# Side-chain replacements in a minibinder against an ApeI dehydratase-like protein

Our target is an ApeI dehydratase-like domain-containing protein from Pseudomonadota.

Here is its sequence: MSLPDAQLIEHGDTAVRLRILAEAGLVHFQGHFPGTPILPGVAQVDWAIRFAQQYFSPAGSCERIEALKFNDRVLPGETLELRLDWSADKATLRFAYTADGQAKSSGKVVFNP

And here is the minibinder we start from: SPEQAELEDELYEALLILLLMIKQGIASEKDFEKVRKEFPGISDEEFQERVSQARRMFRRLFQ

Every structure and effect on binding that follows is computed, so treat each as a plausible guess and none as a measurement.

## L61F

Predicted binding with L61F worsens. In the starting design, our first baseline, Leu61 on the binder's third helix rests against the target's His28. Phenylalanine is also hydrophobic, but larger and flatter, and this variant cannot be placed on the target with confidence. Perhaps the ring is a poor fit. We keep leucine.

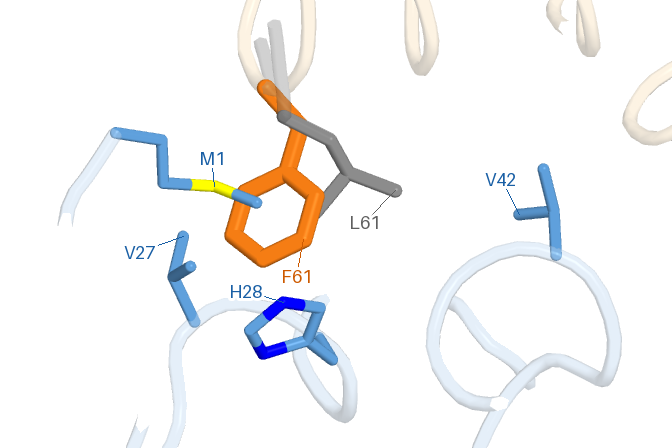
L61F laid onto the earlier design's pose, with the old side chain gray, the new one orange, and target residues Met1, Val27, His28 and Val42 blue. These views use one predicted model apiece and draw its polar contacts as dashes; a bond that most other predictions lack is treated as absent in the text.

## M57H

Following M57H, the binder is expected to bind more weakly than the baseline. Met57, also on the third helix, lies against the target's Gly31 and His32. With histidine we get no reliable pose to inspect. A flexible methionine may follow that loop more easily than a rigid, polar ring can, and methionine stays.

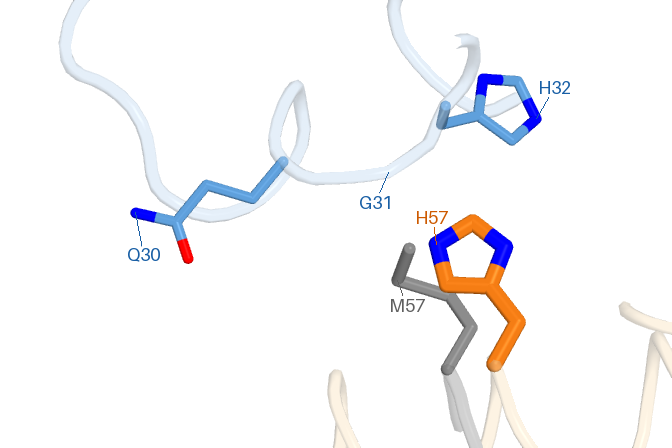
M57H beside target residues Gln30, Gly31 and His32.

## L16I/L61Y

Here is the binder carrying L16I/L61Y, which falls far below the baseline in predicted binding. Its Leu16, on the first helix, normally meets the target's Val42, while its Leu61 meets His28. One replacement moves a branch next to the backbone, and the other adds a bulky ring. The resulting pose is uncertain, and we cannot divide the blame. Neither is kept.

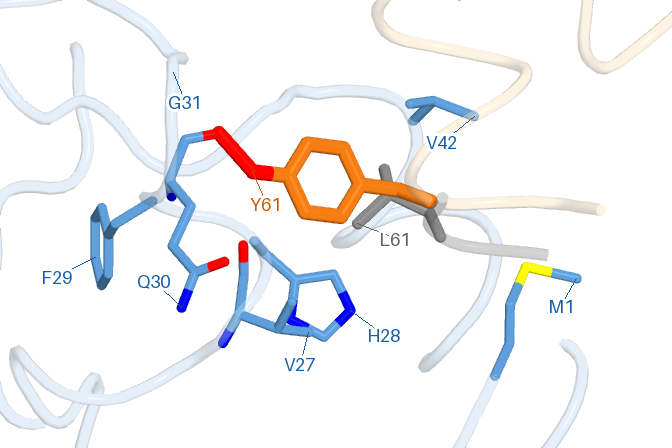
L61Y with nearby target residues, including Met1, His28 and Val42.

## R60V

Modelled binding under R60V is impaired. The binder's Arg60 reaches from the third helix to touch the target's Val27 and hydrogen-bond to the backbone of Gln30. Valine's short side chain cannot donate such a bond. That is a plausible cause, though we have no trustworthy pose to confirm it. The baseline stands.

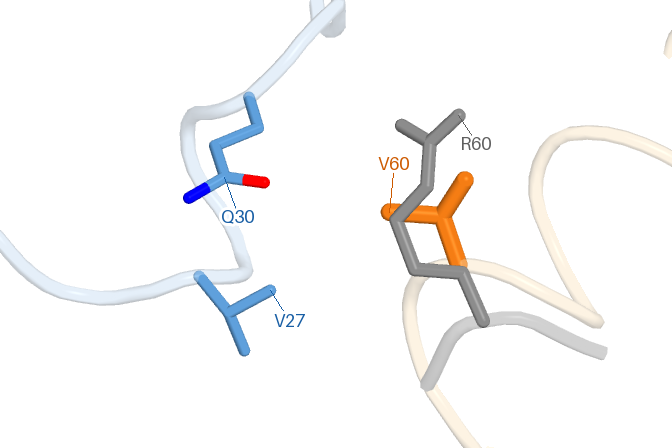
R60V near target residues Val27 and Gln30.

## E13F

With E13F, computed binding worsens. Glu13, on the binder's first helix, sits against the target's Gly41 and hydrogen-bonds to the backbone of Gly41 and Val42. Phenylalanine brings a large nonpolar ring to that backbone, where I suspect there is little room, and no convincing complex emerges. We leave this replacement behind.

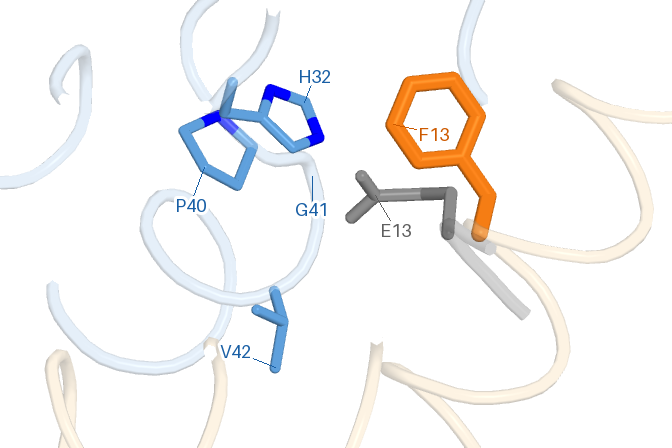
E13F with target residues His32, Pro40, Gly41 and Val42.

## E13D/L61D

Following E13D/L61D, the binder is predicted to hold the target more weakly. Aspartate at binder position 13 keeps the charge but shortens the reach toward the target's Gly41 and Val42. At position 61, it puts a charge where leucine lay against the target's His28. Either could hurt, and the pose is too uncertain to tell us more. We stay with the starting design.

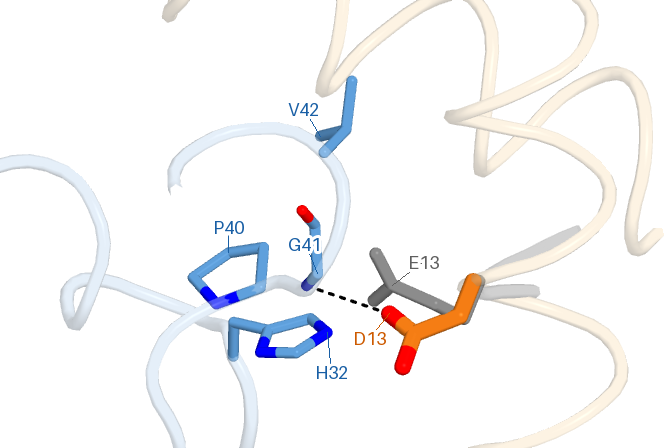
E13D alongside target residues His32, Pro40, Gly41 and Val42.

## I17H

Now take the binder carrying I17H, which underperforms the baseline in modelled binding. Ile17, on the first helix, nestles against the target's Val42 and Leu68. Both are purely hydrophobic, so a polar histidine is probably a poor partner, although this variant has no dependable placement. Isoleucine remains.

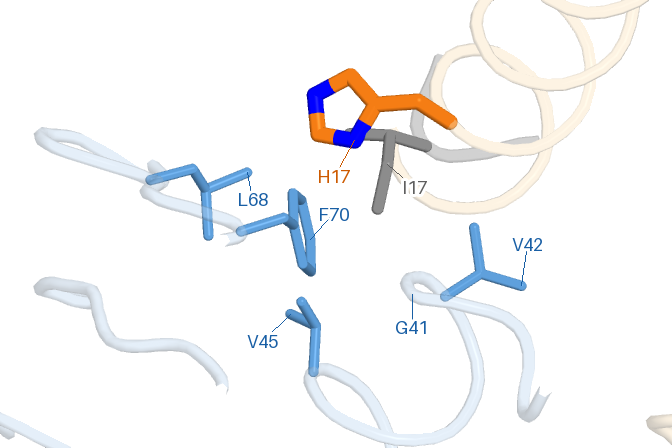
I17H among target residues including Val42, Val45, Leu68 and Phe70.

## E13Q

Predicted binding under E13Q is improved. Glutamine is about the size of glutamate, without the charge. The binder's Gln13 gives up the backbone hydrogen bonds to the target's Gly41 and Val42 and leans on Phe70. Elsewhere, the binder's Glu8 takes up a bond to the Gly41 backbone, its Leu7 meets target Phe33, and its Ile17 meets target Val45, while its Ile26 loses target Ile65.

So a residue can lose hydrogen bonds and the design can still come out ahead. One reading is that a neutral side chain of this size is easier to bury here than a charged one. We carry E13Q forward in the new baseline.

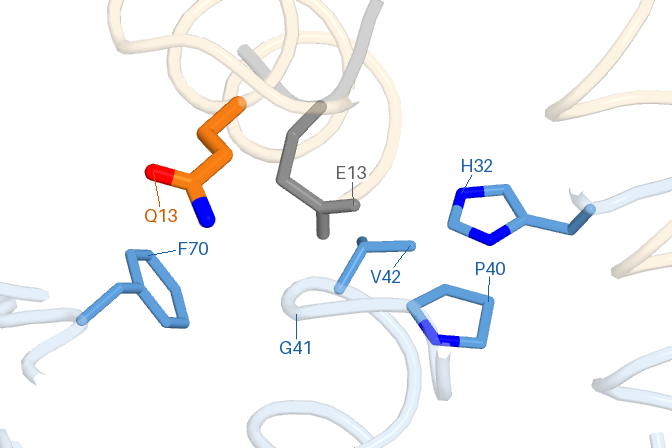
E13Q with target residues including Gly41, Val42 and Phe70.

## F62H

Binding with F62H is predicted to worsen sharply. Phe62, near the end of the binder's third helix, contacts the target's Met1, Val42 and Asp46. Histidine keeps a ring, but a smaller and more polar one, and we lose confidence in the pose. This suggests that phenylalanine's nonpolar surface matters, and we retain it.

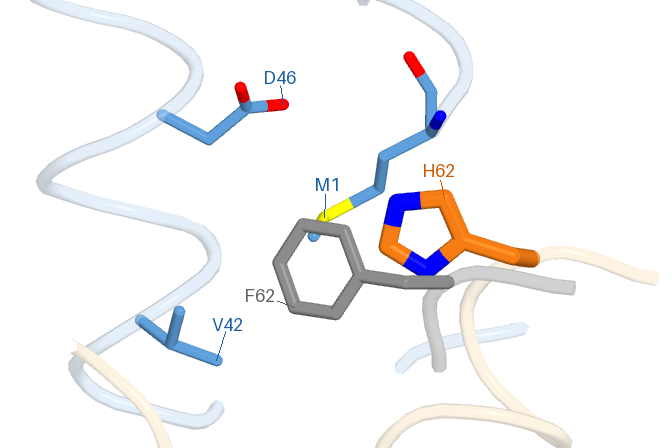
F62H facing target residues Met1, Val42 and Asp46.

## L20Y

Following L20Y, the binder is expected to bind far more strongly. Leu20, on the first helix, touches Val42, Val45 and Asp46 along a target helix. Tyrosine keeps those partners, extends to the target's Ile49 and Ile65, and hydrogen-bonds to Asp46. It seems to suit both sides of this site's chemistry, with a ring for the hydrophobic residues and a hydroxyl for the acid.

The binder's Ile26 also regains target Ile65, while the contacts its Leu7, Glu8 and Ile17 picked up with E13Q disappear. Our baseline becomes E13Q/L20Y.

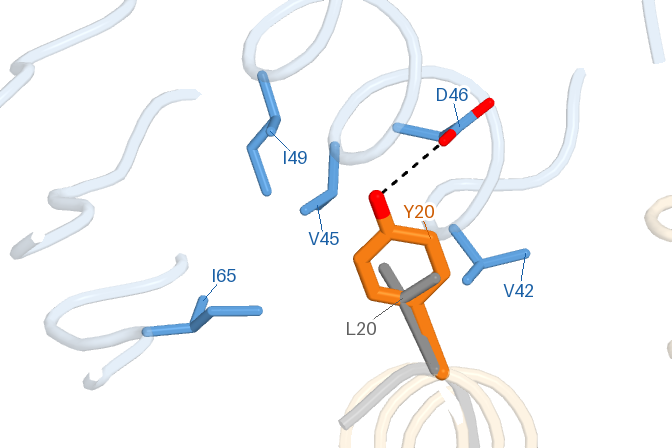
L20Y with target residues Val42, Val45, Asp46, Ile49 and Ile65.

## L16F/F62Y

Here we have the binder carrying L16F/F62Y, which trails the baseline badly in computed binding. Its Phe16 still touches the target's Val42. Its Tyr62 also keeps Val42, but trades target Asp46 for Met1 and His28. New contacts appear near the binder's N-terminus, yet its Tyr20 loses target Val45, and its Ile26 loses target Arg64 and Ile65.

The added bulk may shift the binder out of its seat, though we cannot pin that on either replacement alone. We drop both.

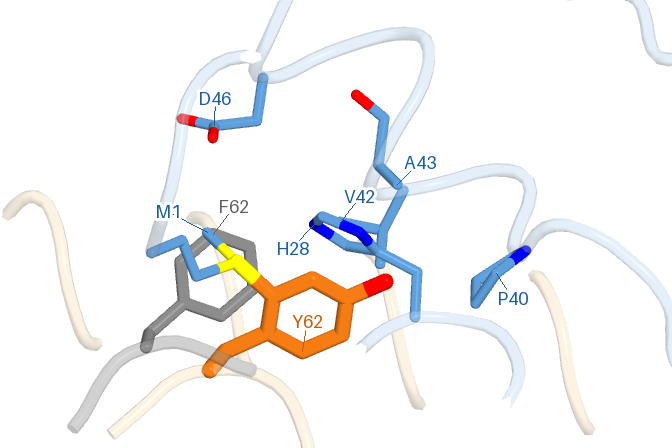
F62Y among target residues including Met1, His28, Val42 and Asp46.

## D9F/Q24L

Modelled binding under D9F/Q24L is improved. Both positions lie on the binder's first helix. Asp9 forms a salt bridge with the target's Arg73, whereas Phe9 lies against Phe33, Ile38 and that same arginine, and the binder's Glu6 takes over the salt bridge. Further along, Gln24 only grazes the target's Cys62, while Leu24 settles against it. The binder's Ile17 also regains target Val45, and its Gln13 leaves target Phe70.

The pair appears to bury more hydrophobic surface while preserving a charge pairing, but we cannot credit either replacement separately. Both join the baseline.

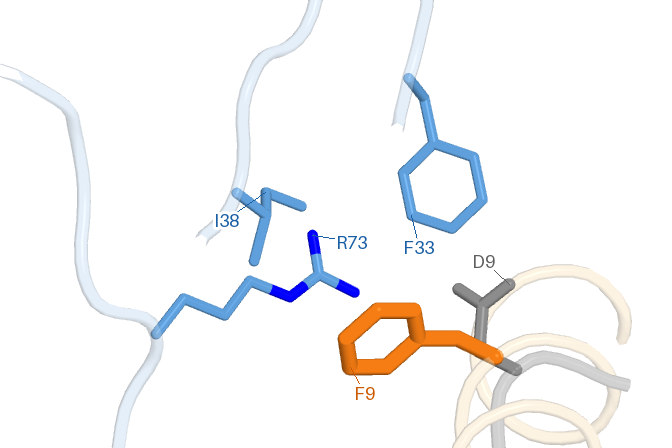
D9F beside target residues Phe33, Ile38 and Arg73.

## F9V/F62R

Predicted binding with F9V/F62R worsens. The binder's Val9 makes no consistent contact where phenylalanine reached the target's Phe33, Ile38 and Arg73. Its Arg62 leaves target Val42 and Asp46 and merely brushes Met1. The salt bridge from binder Glu6 goes too, and new contacts from binder Gln13 and Phe58 apparently do not compensate. Removing either ring could account for the loss, so the cause stays open. The baseline is unchanged.

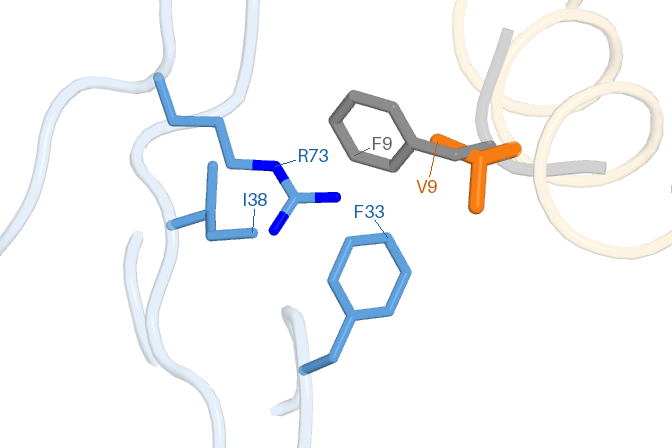
F9V with target residues Phe33, Ile38 and Arg73.

## I26N/Q53H

Following I26N/Q53H, the binder is computed to bind more weakly. Ile26, in the loop after the first helix, lies across the target's Cys62, Glu63, Arg64 and Ile65. Asparagine hydrogen-bonds to the Cys62 backbone and touches Glu63, but lets the rest go. On the binder's third helix, His53 makes fuller contact with target Phe33 than glutamine did. Lost hydrophobic coverage at the loop may outweigh these gains, though the pair does not isolate it. We keep neither.

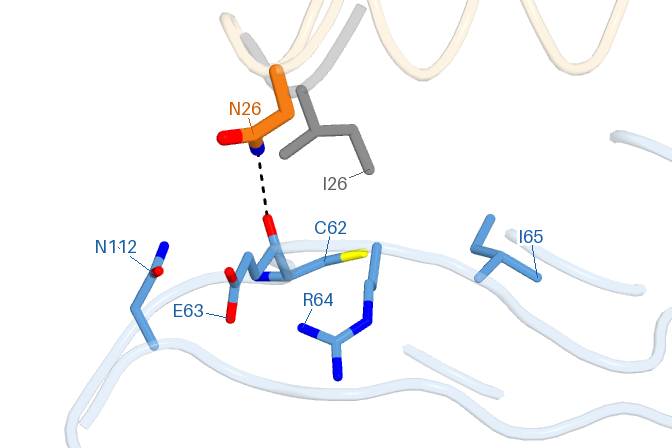
I26N near target residues including Cys62, Glu63, Arg64 and Ile65.

## Q13Y/Y20K

Consider the binder carrying Q13Y/Y20K, which falls far short of the baseline in predicted binding. Its Gln13 only skims the target's Gly41, and tyrosine adds considerable bulk there. Lysine at binder position 20 could in principle pair with target Asp46, but it lacks the ring that spans the surrounding hydrophobic residues. With no credible pose, crowding and lost packing both remain possible explanations. The baseline stands.

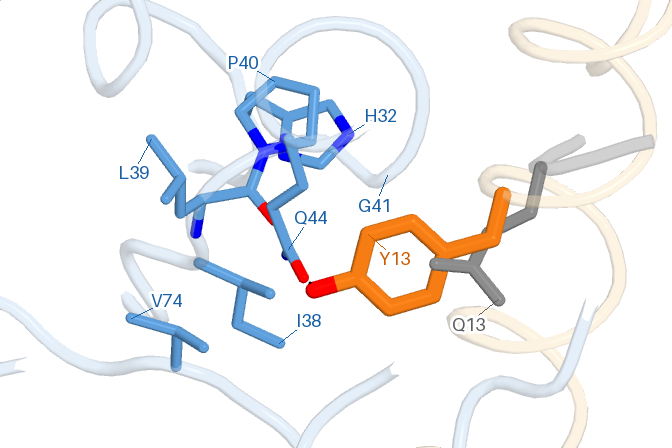
Q13Y among target residues including His32, Pro40, Gly41 and Gln44.

## L16Y/L24F

Expected binding under L16Y/L24F is severely impaired. The binder's Tyr16 keeps the target's Val42 and adds His32, but its neighbor Tyr12 loses that same histidine. Phe24 has no stable contact where leucine met target Cys62. The binder's Gln13 and Ile17 now touch target Phe70, and Ile17 loses target Val45. Larger rings may be nudging the first helix out of position. Neither replacement goes forward.

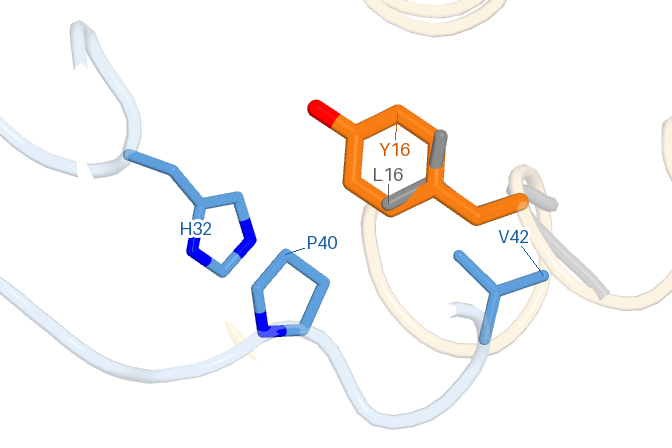
L16Y with target residues His32, Pro40 and Val42.

## D9F/E13Q/L20Y/Q24L

The best design in the series carries D9F/E13Q/L20Y/Q24L. Its predicted binding is far better than that of the starting design, and its interface is modelled with confidence.

Here is its sequence: SPEQAELEFELYQALLILLYMIKLGIASEKDFEKVRKEFPGISDEEFQERVSQARRMFRRLFQ

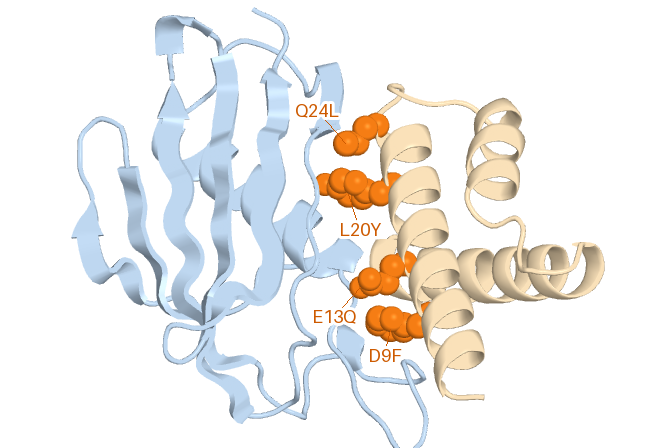
The whole final complex, with the target pale blue, the binder pale orange, and the side chains of D9F/E13Q/L20Y/Q24L as orange spheres.

So what does this target want from a binder? The predictions favor a hydrophobic cluster around its Val42, supplied by the binder's Leu16, Ile17, Tyr20 and Phe62. The clearest single gain is tyrosine at position 20, which reaches the target's Ile49 and Ile65 and hydrogen-bonds to Asp46. At binder position 13, they prefer neutral glutamine to glutamate, and glutamate to phenylalanine.

Around that center, they favor the binder's Phe9 and Leu24 as a pair, with the ring against target Phe33, Ile38 and Arg73 and the leucine against Cys62. They also favor keeping the binder's Ile26 along the target's strand, and its Met57, Arg60 and Leu61 along the target loop from His28 to His32, where arginine can bond to the backbone.

What should we avoid? Histidine fares worse at binder positions 17, 57 and 62, as do valine at 60 and phenylalanine at 61. Every variant that alters Leu16 is predicted to bind far more weakly, although each carries a second replacement. Aromatic rings seem to pay where they reach new target surface without dislodging the neighbors that carry the interface.